Engineer: A tyrosine on a helix, followed closely by arginines and a lysine, marks this site on a helix-turn-helix domain-containing protein from Acetobacterium.

The target sequence is MYLEERLEAIERKQEEIISQNTVILTLLKQEREPNLTFLSTKDFAEKAAISYAVARRIIKNGVLPEPICLKVAGQDRIHWPKFCEWLAVPGNAKKLEKI

The starting antibody Fv is VH: EVQLVESGGGLIQPGGSLRLSCVVSGFNVSYYWMSWIRQAPGKGLEWVSVIGEDGYIEYADSVKGRFTISRDSSQNTLYLQMNSLRAEDTAVYYCAREDKGEVAWGQGTLVTVSS VL: DIQMTQSPSPLSASVGDRVTITCQASQDISNWLNWYQQKPGKAPKLLIHDATKLQAGVPSRFSGSGSGTDFTFTISSLQPEDIATYYCQQDYSIKWTFGGGTKVEIK

Here is the predicted structure of the unmutated complex.
Amino acid sequence: MYLEERLEAIERKQEEIISQNTVILTLLKQEREPNLTFLSTKDFAEKAAISYAVARRIIKNGVLPEPICLKVAGQDRIHWPKFCEWLAVPGNAKKLEKI
Amino acid sequence: EVQLVESGGGLIQPGGSLRLSCVVSGFNVSYYWMSWIRQAPGKGLEWVSVIGEDGYIEYADSVKGRFTISRDSSQNTLYLQMNSLRAEDTAVYYCAREDKGEVAWGQGTLVTVSS
Amino acid sequence: DIQMTQSPSPLSASVGDRVTITCQASQDISNWLNWYQQKPGKAPKLLIHDATKLQAGVPSRFSGSGSGTDFTFTISSLQPEDIATYYCQQDYSIKWTFGGGTKVEIK
Repeated sequence: MYLEERLEAIERKQEEIISQNTVILTLLKQEREPNLTFLSTKDFAEKAAISYAVARRIIKNGVLPEPICLKVAGQDRIHWPKFCEWLAVPGNAKKLEKI
Repeated sequence: EVQLVESGGGLIQPGGSLRLSCVVSGFNVSYYWMSWIRQAPGKGLEWVSVIGEDGYIEYADSVKGRFTISRDSSQNTLYLQMNSLRAEDTAVYYCAREDKGEVAWGQGTLVTVSS
Repeated sequence: DIQMTQSPSPLSASVGDRVTITCQASQDISNWLNWYQQKPGKAPKLLIHDATKLQAGVPSRFSGSGSGTDFTFTISSLQPEDIATYYCQQDYSIKWTFGGGTKVEIK
């Protein structure tokens, strides 16, 4: 399934469910995960459905600001909930196309 | 001050084994992407292997199955275990640390594989 | 693997000449291209990262340009201390690859 078709489908879904499901899903994630999850590079690649090489380039490039991407005990970590919020901001997905 | 010092090179016969060490100081070996790069006499640079801070490991096809990269945080040392050595493995072996737009290199250790 | 084709090799030039070395990648690598200098008996020294960004302490006569597949390294006015072999290297992939090197010599 092509990215443009997925984006159009997501936009239509957003119009259908914005008033209800998006708010509910956000609240459920917050209640179910009181301690925010920091992903390793490997777990980030798996969860974002991208290759390890792409995940590594995103981290090396510095496109993801703190506190989304940061060092924890000397290791790169991605704050997954904040990454998802950041990706939903208009224009931010486009920053990843240049990687 | 960041330093990387390779050792363990020497003369070995084909089919032999050798373990290279890269002792680092000024940083923790486990917090960075660490690589081995080699250079045959009079030839260009060839990447050999990498270990990431998260434990991700990759090898050049020419050494896969024969070489093993590892590290020991308590000794602050990067290792390259080289098995089934061939004449074409003859090179100066460098270790390197990658740090966001910088690469620090050791001075290298010579491995000669010859009858 | 991503192949890096580097030219010319070797290169002879006079002190004060503008020296240009090119590097071509076998696929689009965006700006993930580095330039190294290596003098005999020494480890490589990184001069330029991300195609255009000079390392601290590197003289301004060195520059890099390009993106995608075609990259250029320039020494605006060759100095005697610039005699070395120069390598391009991609770090777009986890597996680094280097160009074949360009040995720069004084005529």

Analyst: Every structure and outcome here comes from computation, not measurement. HC and LC mark the heavy and light chains, each numbered sequentially; unlabelled residues are the target's. Initially, HC meets that tyrosine, Y52, along with R56, K60 and the stretch around Q75. LC reaches Y52, A53, R57, K60, N61 and K98.

Engineer: What happens with HC W33->L in CDR-H1, HC Y56->V in CDR-H2 and LC W32->L in CDR-L1?

Analyst: The modelled interface deteriorates. HC L33 keeps R56 but loses Y52, HC V56 still meets Y52, and LC L32 keeps R57 but loses K60 and N61. The pose shifts, and although HC E53 gains a salt bridge to R56, shrinking these aromatics together probably sacrifices too much surface.

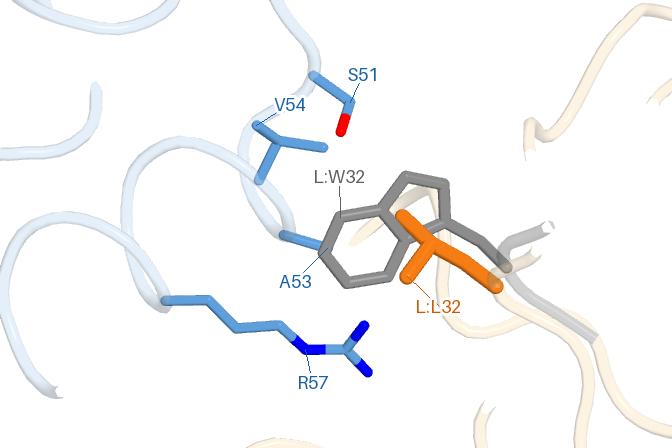
LC W32->L near A53 and R57, with the old binder overlaid on the new pose, the old side chain gray, the new orange and target residues blue. Here and below, any dashes link polar atoms that lie close in one sampled model; the text goes by what most predictions agree on, which may be fewer bonds.

Engineer: And HC E53->D, HC Y56->W and LC S30->D?

Analyst: This variant is expected to be a weaker binder. The HC replacements keep their predecessors' contacts, but LC D30 only grazes K98, losing serine's hydrogen bond to its backbone. LC Y92 also loses a hydrogen bond to R57, so the cost may lie with LC.

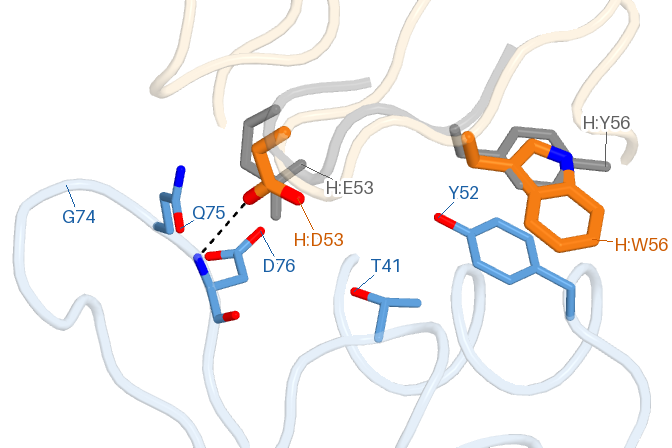
HC E53->D and HC Y56->W near Y52, Q75 and D76.

Engineer: What about HC W33->F, HC G52->A and, in CDR-L3, LC D91->G?

Analyst: The modelled interface holds about level, so the parent stays. HC F33 loses Y52, while the methyl of HC A52 reaches it. LC G91 gives up the salt bridge and backbone hydrogen bond to K60, perhaps offset by HC D54 newly bonding to the K42 backbone.

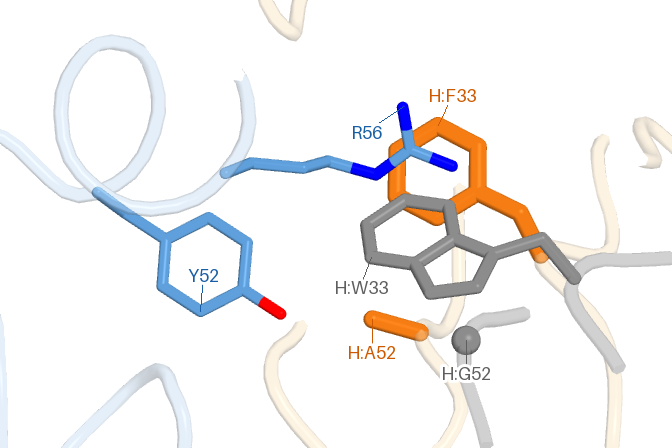
HC W33->F and HC G52->A beside Y52 and R56.

Engineer: Suppose we combine HC Y31->N, HC G101->D, LC W32->Y and LC K95->P?

Analyst: A much weaker binder is expected, with no reliable pose for reading new contacts. In the parent, HC Y31 lies against A73 and G74, and LC W32 against R57, K60 and N61. The other positions lack steady contacts, but removing glycine or adding proline could reshape the CDR3 loops.

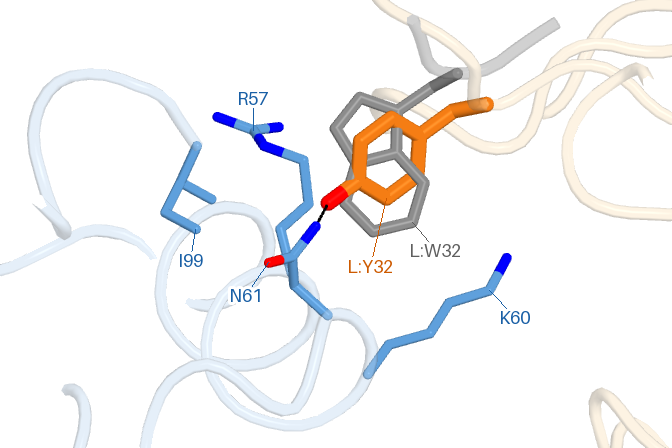
LC W32->Y near R57, K60 and N61.

Engineer: How do HC E53->D, HC Y56->S, LC S30->T and LC Y92->K fare?

Analyst: The modelled interface deteriorates sharply, leaving the docking uncertain. LC Y92 normally rests against R57 and hydrogen bonds to it, whereas lysine could repel it. HC S56 also lacks the ring that meets Y52.

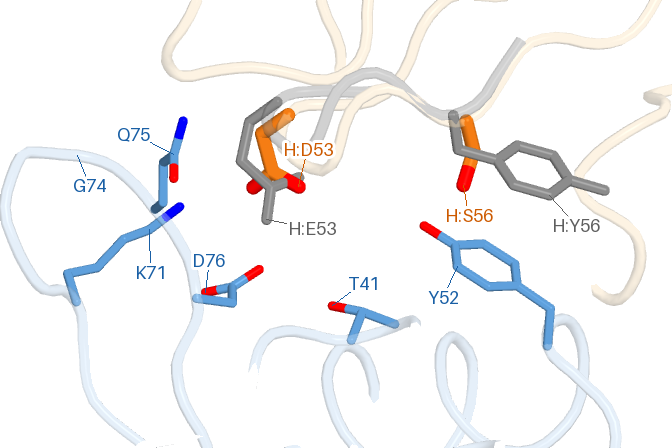
HC E53->D and HC Y56->S on the parent's pose, near Y52 and Q75.

Engineer: And HC G52->A with HC E53->Y, LC S30->I and LC W32->Y?

Analyst: Predicted binding is essentially unchanged, and the parent remains. HC A52 grazes Y52, and HC Y53 adds hydrogen bonding to T41. LC I30 trades its hydrogen bond for packing against K98 and I99, while LC Y32 leaves K60 but bonds to N61. HC Y31 loses A73 and G74, so gains and losses may cancel.

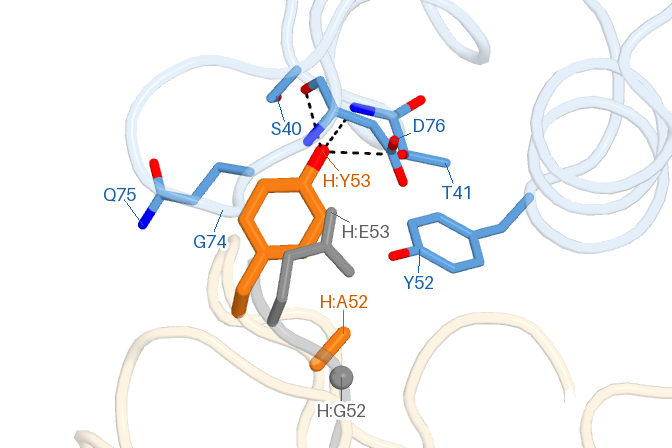
HC E53->Y and HC G52->A near T41, Y52 and Q75.

Engineer: What comes of HC Y31->G, HC E53->Q and LC D91->E?

Analyst: Expect a far weaker binder, with no dependable placement. Glycine removes the ring against A73 and G74, glutamine removes an acid facing a largely basic site, and glutamate lengthens the partner of K60. Their effects cannot be separated.

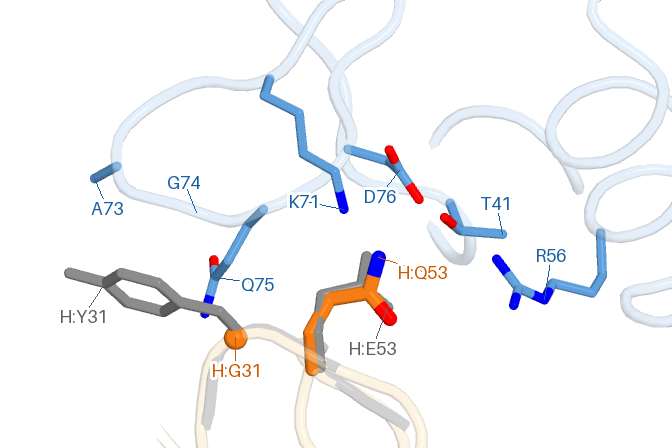
HC E53->Q and HC Y31->G on the parent's pose, near A73, G74 and Q75.

Engineer: How about HC Y31->F, LC W32->E and LC Y92->I?

Analyst: The modelled interface deteriorates badly, and the pose is unresolved. HC F31 merely drops a hydroxyl, but both LC mutations remove rings from R57. Arginine's flat guanidinium suits aromatic neighbours, which a new acid may not replace.

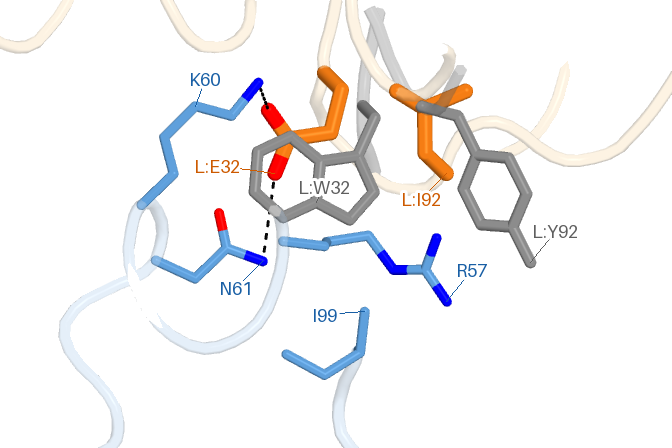
LC W32->E and LC Y92->I around R57.

Engineer: What of HC D54->T, HC Y56->H, HC E98->K and LC Y92->W?

Analyst: This is expected to be a much weaker binder, lacking a credible pose. HC E98 in CDR-H3 pairs with K60, so reversing its charge plausibly brings repulsion. The other mutations alter partners of Y52 and R57.

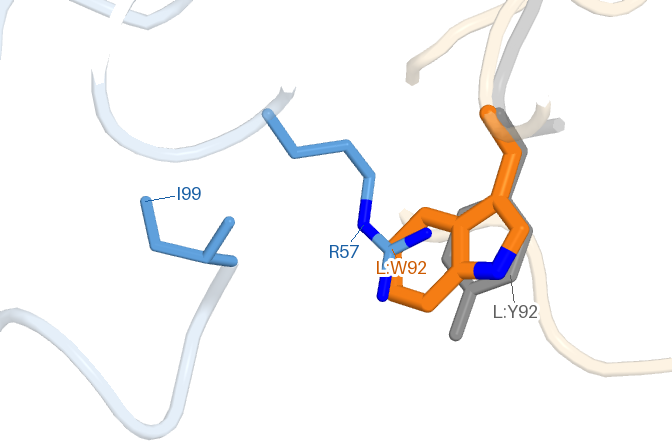
LC Y92->W on the parent's pose, near R57 and I99.

Engineer: And HC Y31->R, HC D54->S, HC E98->Y and LC D91->N?

Analyst: Again the modelled interface deteriorates steeply, without a settled pose. Both acids pairing with K60 disappear, as does the one bonded to Y52, and an arginine arrives. That shift probably suits this basic surface poorly.

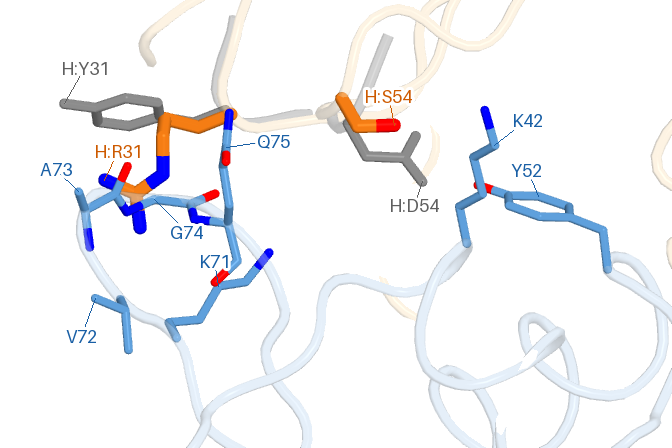
HC D54->S and HC Y31->R on the parent's pose, near Y52 and G74.

Engineer: What if HC Y31->R and HC D54->T accompany LC Y92->T and LC I94->V?

Analyst: The variant is expected to be far weaker as a binder, and cannot be placed reliably. The acids at K60 remain, but Y52 loses its aspartate partner and R57 its tyrosine. Valine also offers less bulk where LC I94 meets Y52 and A53.

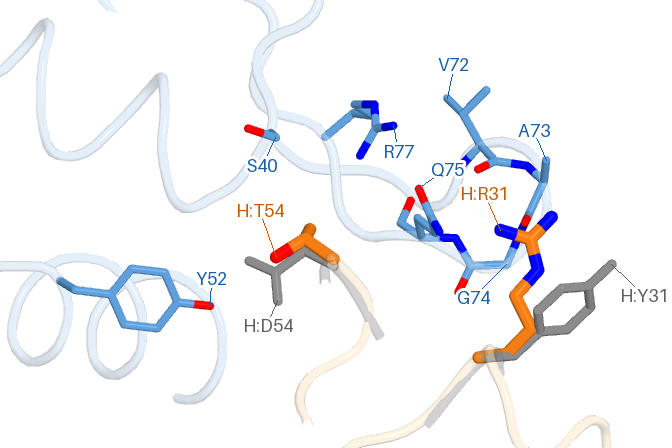
HC D54->T and HC Y31->R on the parent's pose, near Y52 and Q75.

Engineer: How does HC K100->W do with LC S30->W, LC W32->H and LC Y92->D?

Analyst: The modelled interface deteriorates severely, with no trustworthy docking. HC K100 has no steady contact to lose, and tryptophan could crowd K98, where LC S30 bonds. Both large rings around R57 are replaced, again suggesting that charge alone cannot stand in for them.

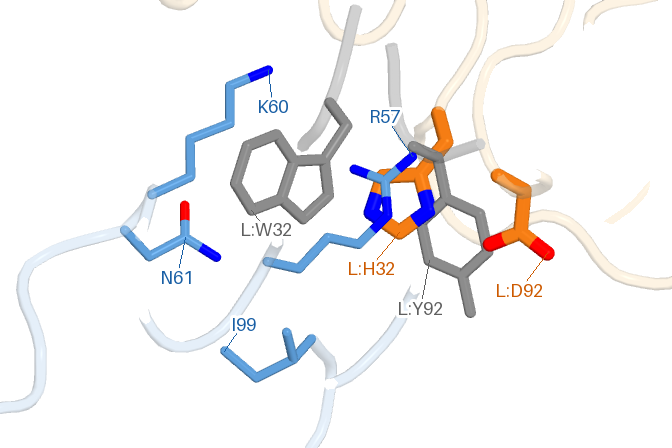
LC W32->H and LC Y92->D near R57 and N61.

Engineer: And HC S30->D, HC D99->K, LC D91->G and LC S93->G?

Analyst: A much weaker binder is predicted, its pose undetermined. Only LC D91 has steady contacts in the parent, with K60, and its mutation to glycine is tolerated in an earlier combination. The contacts therefore leave this result unexplained.

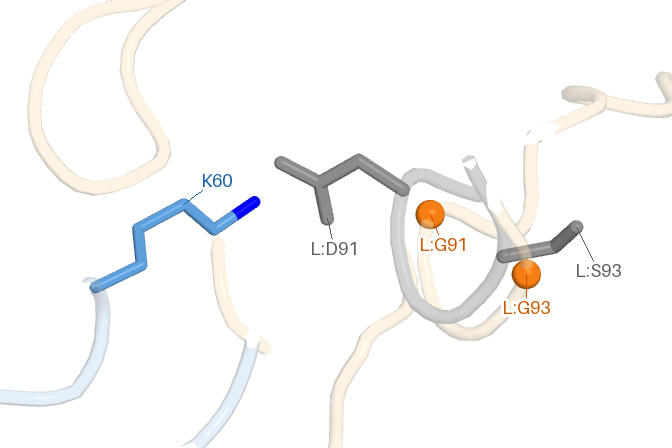
LC D91->G and LC S93->G near K60.

Engineer: What about HC Y31->N, LC S30->I, LC W32->Y and LC S93->D?

Analyst: The modelled interface improves, and this variant becomes the parent. HC N31 leaves A73, keeps G74 and hydrogen bonds to Q75, as does the backbone of HC S30. LC I30 again swaps a hydrogen bond for nonpolar contact with K98 and I99. LC Y32 keeps a ring against R57 and K60 while bonding to N61, and LC D93 just brushes A53. HC N31 and LC Y32 also appear together in a much poorer variant, so context evidently matters.

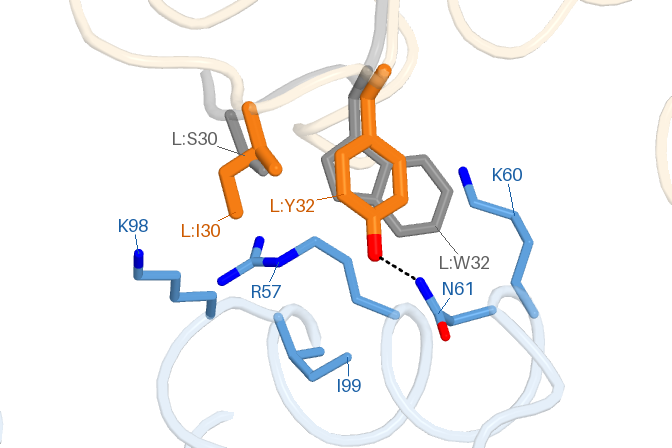
LC W32->Y and LC S30->I near R57, N61, K98 and I99.

Engineer: On that parent, what do HC W33->L, HC G52->A and HC V103->I give?

Analyst: This is expected to be a stronger binder, and all three mutations carry forward. HC L33 keeps R56 and gives up Y52, which HC A52 now touches. HC E53 leaves the like-charged D76 and forms salt bridges with R56 and K60, while HC Y56 gains K42. Leucine may make room for that glutamate, since the R56 bridge also appears in the earlier, weaker HC L33 variant. HC I103 makes no steady contact.

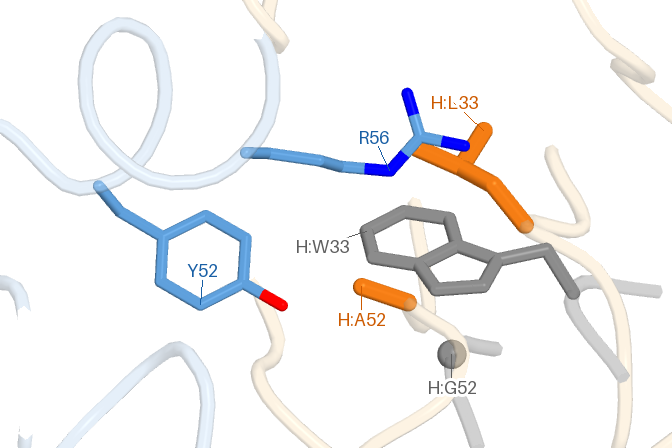
HC W33->L and HC G52->A beside Y52 and R56.

Engineer: And HC S30->T, HC N31->D, HC L33->R and LC I30->L?

Analyst: The modelled interface deteriorates greatly. HC R33 puts positive charge beside R56, a likely culprit, and HC E53 loses its salt bridges and returns toward D76. HC T30 loses the backbone bond to Q75, and HC D31 loses asparagine's now faint contacts. LC L30 still meets K98 and I99.

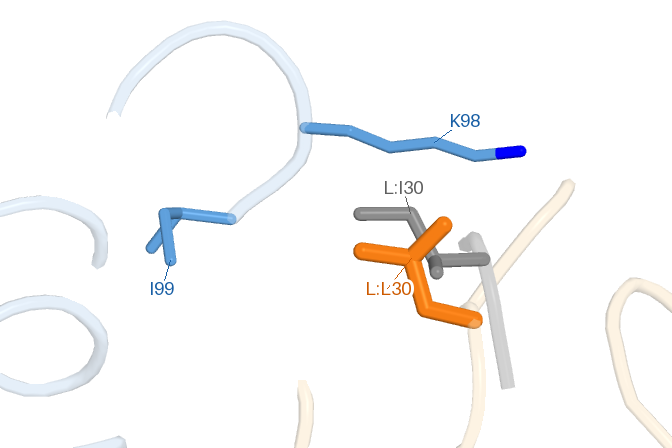
LC I30->L beside K98 and I99.

Engineer: What happens with HC L33->V, HC Y56->H and LC Y32->F?

Analyst: A far weaker binder is expected, with no convincing pose. Phenylalanine lacks the hydroxyl to bond with N61, valine may fall short of R56, and histidine offers less surface to K42 and Y52. Any could contribute.

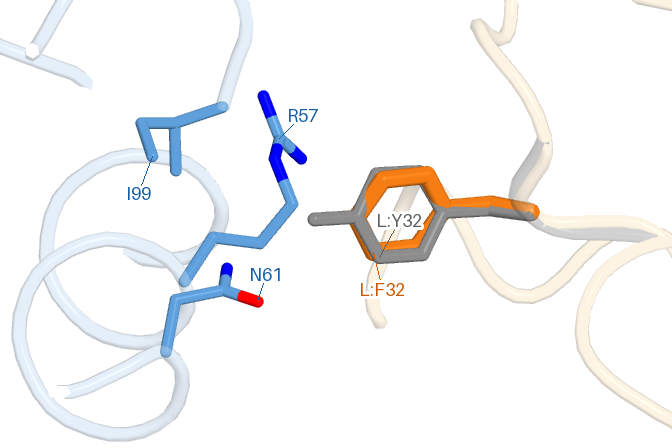
LC Y32->F on the parent's pose, near R57, N61 and I99.

Engineer: Which design is best overall?

Analyst: The current parent, combining HC Y31->N, HC W33->L, HC G52->A, HC V103->I, LC S30->I, LC W32->Y and LC S93->D. It is expected to be a much stronger binder than the start, though its modelled interface is only moderately certain.

Its sequence is VH: EVQLVESGGGLIQPGGSLRLSCVVSGFNVSNYLMSWIRQAPGKGLEWVSVIAEDGYIEYADSVKGRFTISRDSSQNTLYLQMNSLRAEDTAVYYCAREDKGEIAWGQGTLVTVSS VL: DIQMTQSPSPLSASVGDRVTITCQASQDIINYLNWYQQKPGKAPKLLIHDATKLQAGVPSRFSGSGSGTDFTFTISSLQPEDIATYYCQQDYDIKWTFGGGTKVEIK

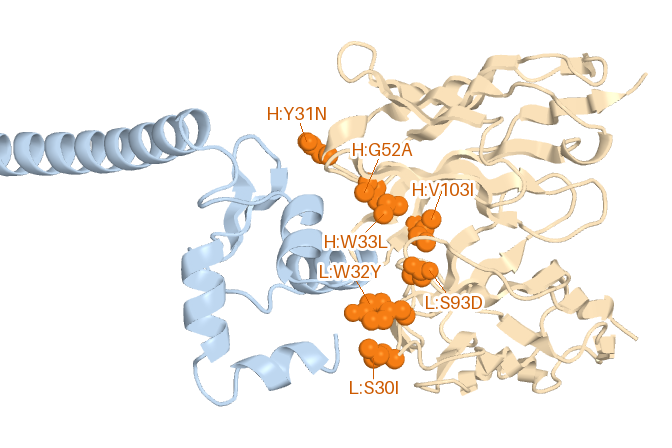
The final complex, with the target pale blue, the binder pale orange and side chains that differ from the start as orange spheres.

Engineer: So what does this target want?

Analyst: The predictions favor acids at HC E53 and HC E98 facing the basic R56 and K60 patch, with nonpolar HC L33 against R56. They favor surrounding Y52 with small HC A52, hydrogen-bonding HC D54, aromatic HC Y56 and aliphatic LC I94. R57 suits the rings of LC Y32 and LC Y92, with the former also bonding to N61. At the edges, LC I30 covers K98 and I99, and the HC S30 backbone holds Q75. Since mutations always come in groups, individual credit is uncertain, but the predictions argue against adding positive charge near the basic helix, stripping its acidic partners, or removing the rings around R57.